Client: The target is the Fe-S metabolism associated protein SufE, from Cytophagales, and the binder is a nanobody.

Target sequence: MTINETQDEIIEEFDLFDDQLDKTQYIIDLGKKLPPRPESFHTDDKLIQGCQSKVWLDSELQGDTVHFEADAEPTAQISRGLVSLLIRVLSDQKADAVANADLYFIDRIGLSNLVTSRRAGGMASMIQRMKTFAKNSLLSDA

Starting nanobody: QVQLQESGGGLVQAGGSLRLSCAASGSTDGVIRAGWYRQAPGKQREFVAISVGDKTKYAGSVKGRFTISRDNAKNTVYLQMNSLEPEDTAVYYCNVRDFNGRYWGQGTQVTVSA

Predicted starting complex, target first:
């Protein structure tokens, strides 16, 4: 599936929920489905700067596609949900597509009304990390 | 990787019922959405039903007649089809979404005779 097709799927899913509380709970529920990682995954080089809660992101180039995996500390329910949405959209996509992605689903689901400005800033840091990895992969001609 | 196997299709007279099953092989941990789609000869694949969390959605043409359900213990998705009409004749495909991707079954033929 393309990045845009996945974003449209997410928009459709959020439209099934009637109010902000239900949509916020759905973000939390998505985070619960993110597989937990062993302690060996929780290294400082994977830790995302700019997130108040601890979120770890691993990025890997696999041929011409980028693969993302993540974990979050147990109390970071919203952040876990946010990174799970980004992985769903961006993982296993061509590096060029990731680098140039327009993440319009964020506005369409009304994310600014669902999470605090601090959580939105953390999500922006996650996006920047993923896009920067994709851009660097293109420059190295991996 | 999840592999999906549909069953329960067949030939039925109009007004009859069928229950489709979609059994998942491999892990279904992290399944986000499950759905049914259908394709009649010469037509594009069309949406029938989805299940997301505790929410469901149906195509207008099947609402009230079809019911999607899931049995997580058996890793199986169902489509109960009641009051079948000749227009319901199609190959029915099950679809599952997790974090790794979207997976399709091979399809099961449903034929509704007048």
């Amino acid at each position: 599936m393309t990045i845009n097709e996945t974003q449209d799927e997410i928009i459709e899913e959020f439209d099934l929920f009637d109010d902000q509380l239900d949509k916020t709970q759905y973000i939390i529920d998505l985070g619960k489905k993110l597989p937990p990682r062993p302690e060996s995954f929780h290294t400082d080089d994977k830790l995302i700067q700019g997130c108040q809660s601890k979120v770890w992101l691993d990025s890997e180039l696999q041929g011409d596609t980028v693969h993302f995996e993540a974990d979050a500390e147990p109390t970071a329910q919203i952040s876990r949900g946010l990174v799970s949405l980004l992985i769903r959209v961006l993982s296993d996509q061509k590096a060029d597509a990731v680098a140039n992605a327009d993440l319009y689903f964020i506005d369409r689901i009304g994310l600014s009304n669902l999470v605090t400005s601090r959580r939105a800033g953390g999500m922006a840091s996650m996006i920047q990390r993923m896009k920067t990895f994709a851009k660097n992969s293109l420059l190295s001609d991996a | 990787q999840v592999q999906l196997q549909e069953s329960g299709g067949g030939l039925v007279q109009a007004g009859g019922s069928l229950r489709l099953s979609c059994a998942a092989s491999g892990s279904t941990d992290g399944v986000i959405r499950a759905g049914w789609y259908r394709q009649a000869p010469g037509k594009q694949r069309e949406f029938v039903a989805i299940s997301v969390g505790d929410k469901t959605k149906y195509a207008g043409s099947v609402k009230g007649r079809f019911t999607i359900s899931r049995d997580n213990a058996k890793n199986t998705v169902y489509l109960q089809m009641n009051s079948l009409e000749p227009e319901d004749t199609a190959v029915y495909y099950c679809n599952v979404r997790d974090f790794n991707g979207r997976y399709w079954g091979q399809g099961t033929q449903v034929t509704v005779s007048a």

What is the site like?

Consultant: The target offers an acidic stretch at E9, E12 and E13, a nonpolar patch at L16, F17 and Y26, and a mixed surface around K33, L34, S84 and R88. All structures and outcomes here are computed, not measured. Numbering runs sequentially along each chain, without an antibody scheme.

Client: The first step mutates the binder with R33→I and F99→A. In CDR1, R33 forms salt bridges with target E12 and E13; in CDR3, F99 rests against target L34, P35 and S84. What happens?

Consultant: Predicted affinity decreases sharply, and no reliable pose emerges. Losing either the charge pairing or the ring's bulk could be responsible.

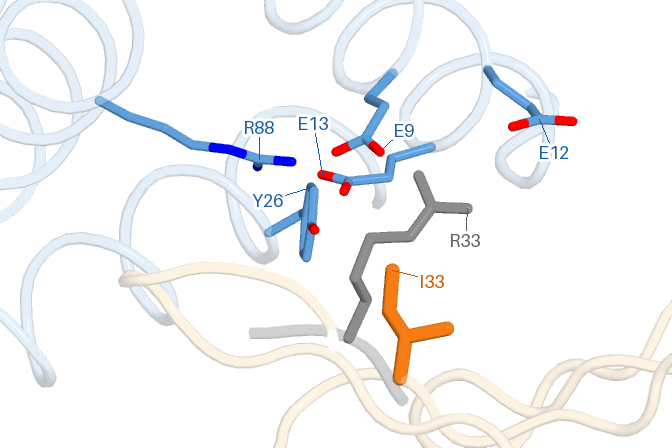
R33→I near target E9, E12 and E13, with the old side chain gray, the new one orange and target residues blue. Throughout, dashed lines are the polar contacts of just the one model drawn; only those that persist from model to model count as bonds in the text.

Client: What about K55→F with R97→P? K55 in CDR2 lies against target L16 and F17, while R97 in CDR3 pairs with target E9, close to R88.

Consultant: It comes out far behind in the prediction, with its placement uncertain. Proline removes a charge and may distort the loop, though either mutation could be at fault.

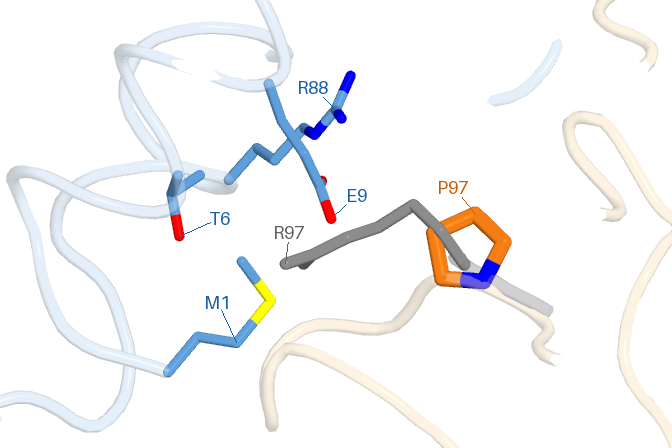
R97→P, laid onto the earlier design's pose, near target E9 and R88.

Client: And G30→L in CDR1, where glycine just grazes target K33?

Consultant: Predicted affinity is about unchanged, so glycine stays. Leucine leans on target K33, but binder K57 loses its salt bridge to target E12, perhaps offsetting the gain.

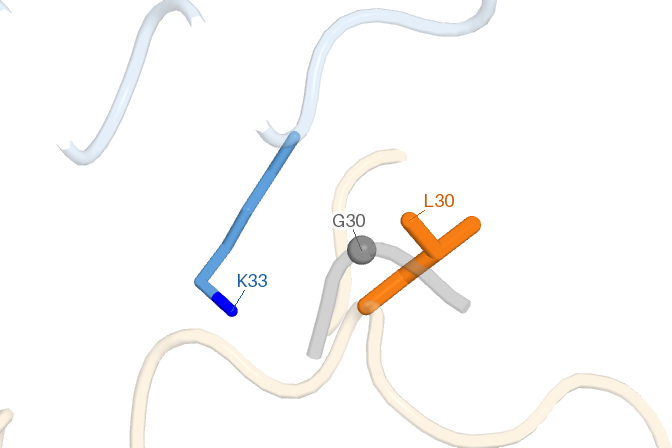
G30→L beside target K33.

Client: Next come R33→K, at the acidic stretch, and V52→L in CDR2, where valine contacts target E13, L16, F17 and Y26.

Consultant: There is a large decrease in predicted affinity, and no dependable pose. Both mutations look conservative, but lysine may miss arginine's hydrogen-bond geometry, and leucine may crowd the patch.

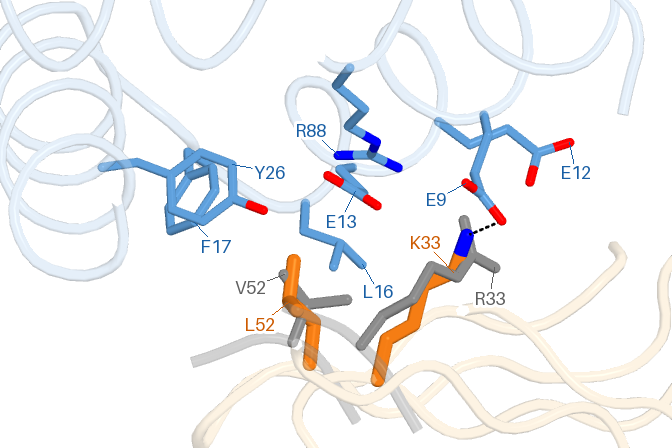
R33→K and V52→L among target E12, E13, L16, F17 and Y26.

Client: How about R33→N with K57→H in CDR2? Both old residues form salt bridges with target E12, and R33 also with target E13.

Consultant: That falls far behind in the prediction. Asparagine hydrogen-bonds to target E13, and histidine touches target L16. Binder K55 gains a salt bridge to target D22, apparently too little to replace those lost.

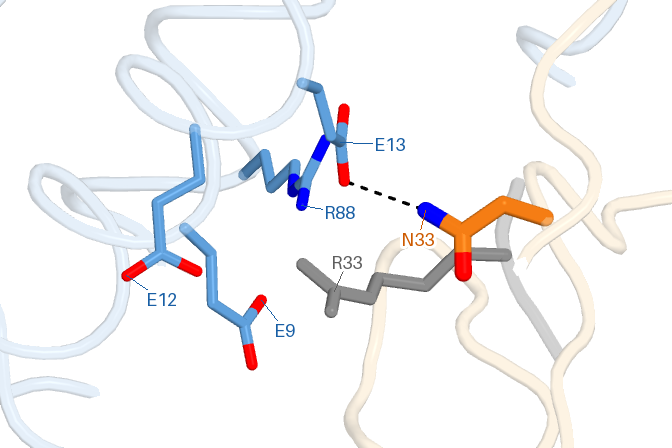
R33→N facing target E9, E12 and E13.

Client: In CDR3, what of R97→S and R102→N? Both arginines pair with target E9, and R102 also touches target M1.

Consultant: Predicted affinity decreases steeply. The pose is too uncertain to read, but taking both partners from target E9 is a plausible cause.

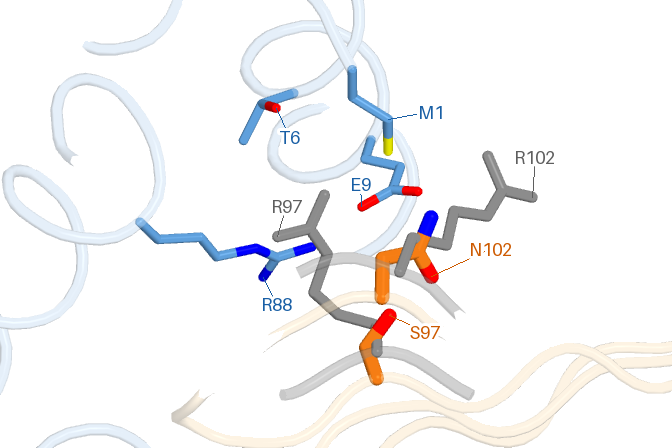
R97→S and R102→N, laid onto the earlier design's pose, near target M1, E9 and R88.

Client: Then I50→K with F99→L? I50 in CDR2 sits against target E12, and F99 against target L34, P35 and S84.

Consultant: This pair lands far behind in the prediction, without a trustworthy pose. Lysine near a glutamate sounds attractive, but partly burying it may be costly, or leucine may fit poorly.

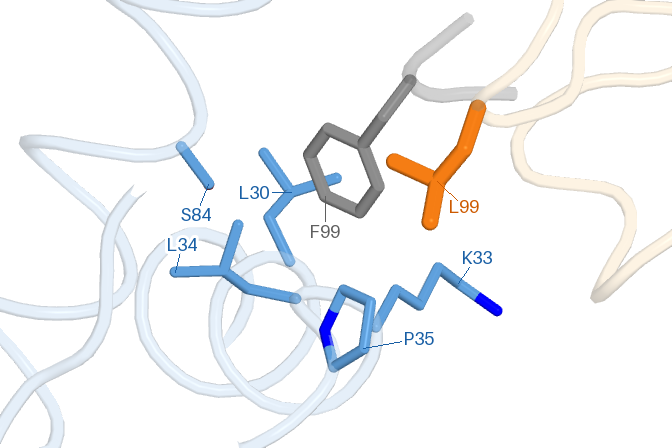
F99→L near target L34, P35 and S84.

Client: What does V52→F do alone, amid target E13, L16, F17 and Y26?

Consultant: Predicted affinity decreases greatly, and the binder cannot be placed with confidence. The space probably suits valine and is too tight for a ring.

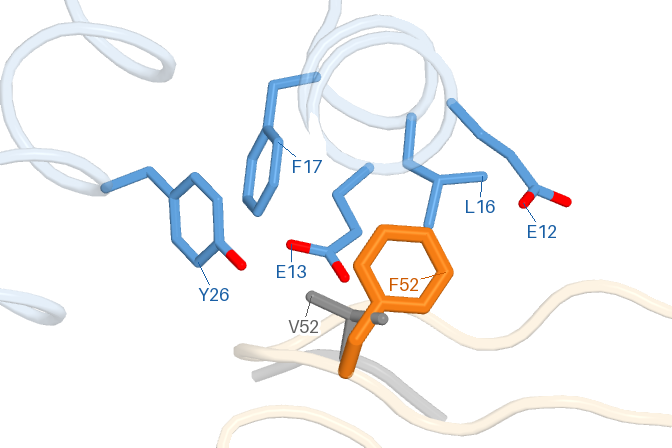
V52→F, laid onto the earlier design's pose, among target L16, F17 and Y26.

Client: And I32→Y with R33→G? I32 in CDR1 contacts target L30 and K33, while R33 holds the target's glutamates.

Consultant: It comes out far behind in the prediction, with no settled pose. Glycine cannot make the salt bridges, which may be explanation enough; tyrosine's own effect is unknown.

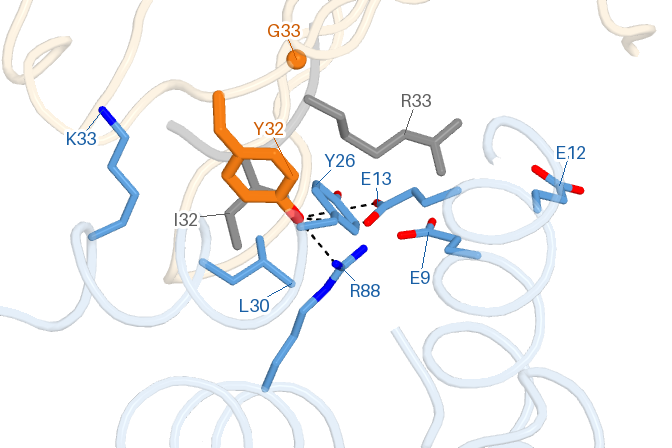
I32→Y and R33→G near target E12, E13, L30 and K33.

Client: Next are V31→I in CDR1 and G53→V in CDR2. V31 makes a backbone hydrogen bond to target K33; G53 has no lasting contact.

Consultant: Predicted affinity increases, making this the best design so far. Binder V53 settles against target F17 and Y26, while I31 only brushes target K33, and binder K57 loses its salt bridge. Covering the aromatic patch is the likelier benefit, though neither mutation is seen alone.

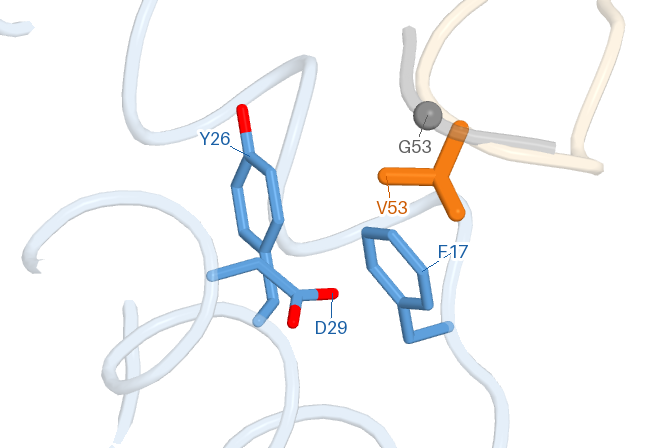
G53→V beside target F17, Y26 and D29.

Client: On that design, what about F99→I? The ring now contacts target L34, P35, S84 and I87.

Consultant: It comes out ahead in the prediction and is kept. Isoleucine lies against target S84, I87 and R88, suggesting that its compact, branched shape fits this helix surface better.

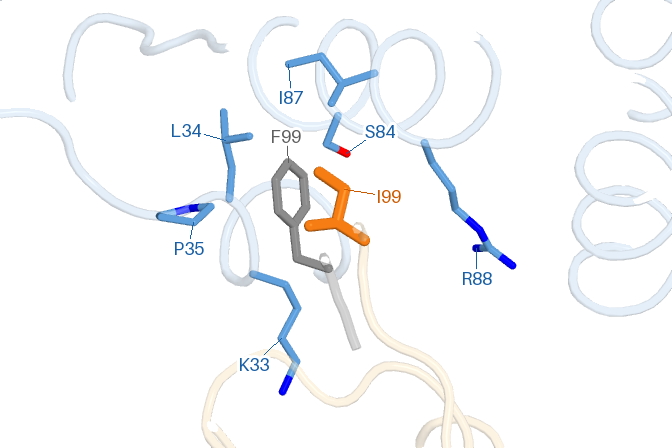
F99→I among target L34, P35, S84, I87 and R88.

Client: Then A34→T in CDR1 and N100→Y in CDR3? Neither old residue touches the target consistently.

Consultant: Predicted affinity increases, and both join the best design so far. Tyrosine rests on target H67, I87 and S91 and hydrogen-bonds to the backbone of target F68. Threonine makes no steady contact, so the tyrosine's added surface probably matters more, although an indirect contribution remains possible.

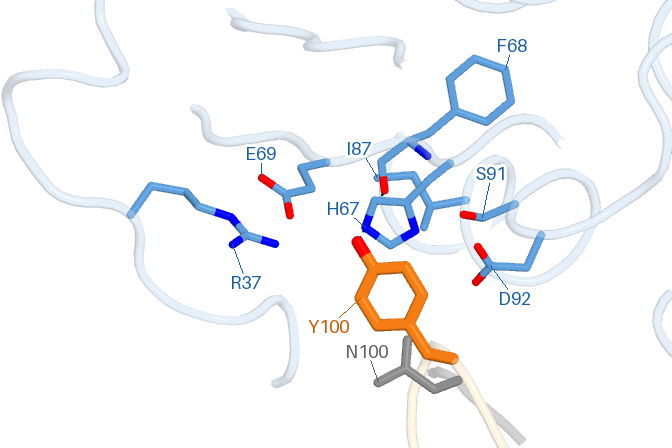
N100→Y near target H67, F68, I87 and S91.

Client: How do K57→Y and I99→Q fare? K57 touches target L16, and I99 now touches target P35, S84, I87 and R88.

Consultant: They come out far behind in the prediction. Tyrosine keeps the contact with target L16, but glutamine only skims its surroundings, and binder D29 loses a backbone hydrogen bond to target K33. Lost nonpolar packing at position 99 is the main suspect.

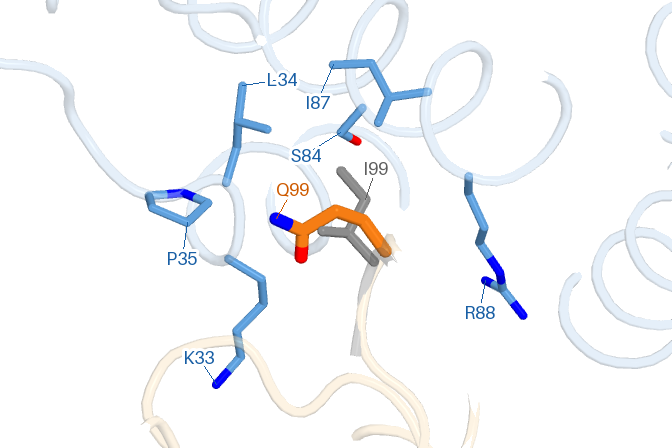
I99→Q near target P35, S84, I87 and R88.

Client: And T56→V in CDR2, where threonine hardly reaches target L16?

Consultant: The prediction is about level, so threonine remains. Valine is just as peripheral, which probably explains the indifference.

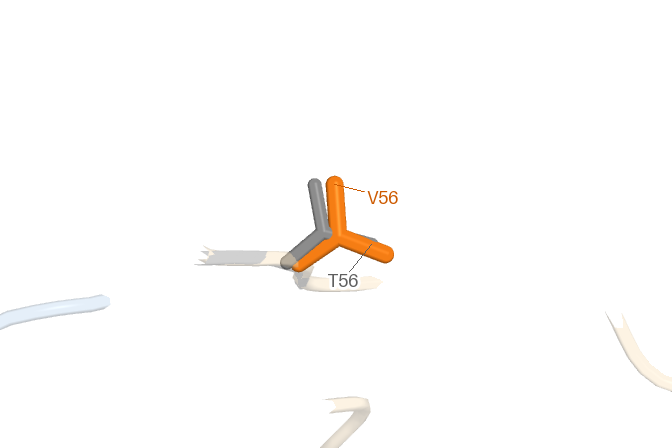
T56→V, with no target residue close enough to draw.

Client: What about R97→P alone? The arginine forms a salt bridge with target E9 and lies against the like-charged target R88.

Consultant: Predicted affinity decreases sharply. Proline scarcely reaches either residue, and binder I99 loses its contact with target R88. Any relief from repulsion seems outweighed by the lost salt bridge or an altered loop shape.

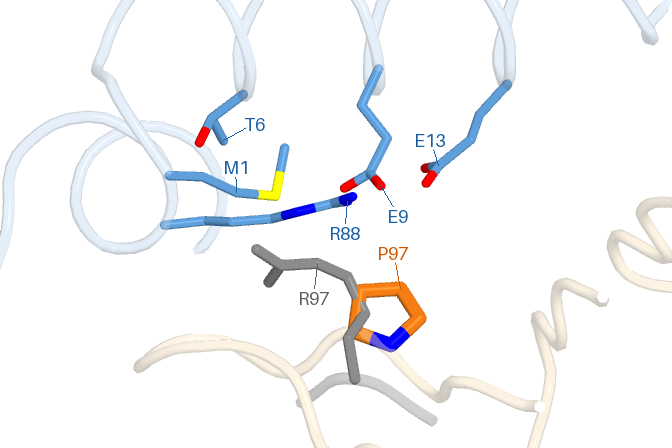
R97→P near target E9, E13 and R88.

Client: Next are D29→N in CDR1 and D54→N in CDR2. Binder D29 has that backbone hydrogen bond to target K33, and D54 grazes target F17.

Consultant: Predicted affinity holds roughly steady, and neither is kept. Binder N29 retains the bond, and N54 has no stable contact, so neither charge appears important.

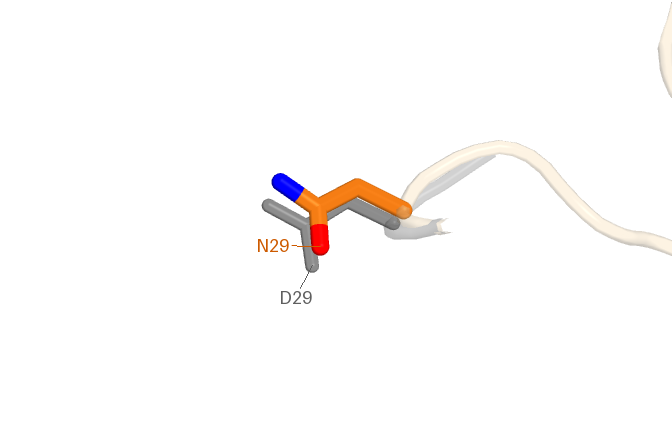
D29→N on the binder, with no target residue near enough to show.

Client: And R33→Q with V52→M? R33 now pairs with target E9 and E13, and V52 contacts target E13, L16, F17 and Y26.

Consultant: This step comes out far behind in the prediction. Glutamine offers target E13 a hydrogen bond in place of the salt bridges, and methionine no longer contacts target F17. Lost charge and poorer fit may both contribute.

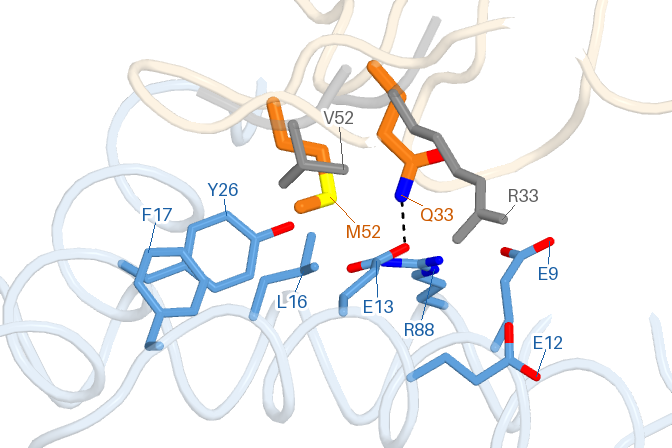
R33→Q and V52→M among target E9, E13, L16, F17 and Y26.

Client: Which design is best overall?

Consultant: The one carrying V31→I, A34→T, G53→V, F99→I and N100→Y. It comes out far ahead of the start in the prediction, with a confidently modelled interface.

Final sequence: QVQLQESGGGLVQAGGSLRLSCAASGSTDGIIRTGWYRQAPGKQREFVAISVVDKTKYAGSVKGRFTISRDNAKNTVYLQMNSLEPEDTAVYYCNVRDIYGRYWGQGTQVTVSA

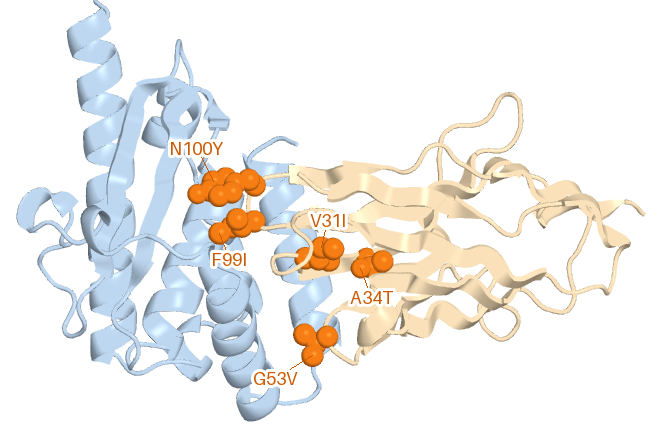
The whole final complex, with the target pale blue, the binder pale orange and side chains that differ from the start as orange spheres.

Client: So what does this target want from a binder?

Consultant: The predictions favor arginines at binder positions 33, 97 and 102, facing the target's acidic stretch, although only R97 is mutated alone. They favor small nonpolar side chains, here valines, at binder 52 and 53 against target F17 and Y26. In CDR3, they favor isoleucine at 99 and probably tyrosine at 100, covering the surface around target I87. Binder I32, K55 and K57 supply further packing.

They argue against removing those arginines, placing proline at 97 or enlarging 52. Less certainly, since these changes come paired with others, they also disfavor lysine at 33 and a tiny or polar side chain at 99.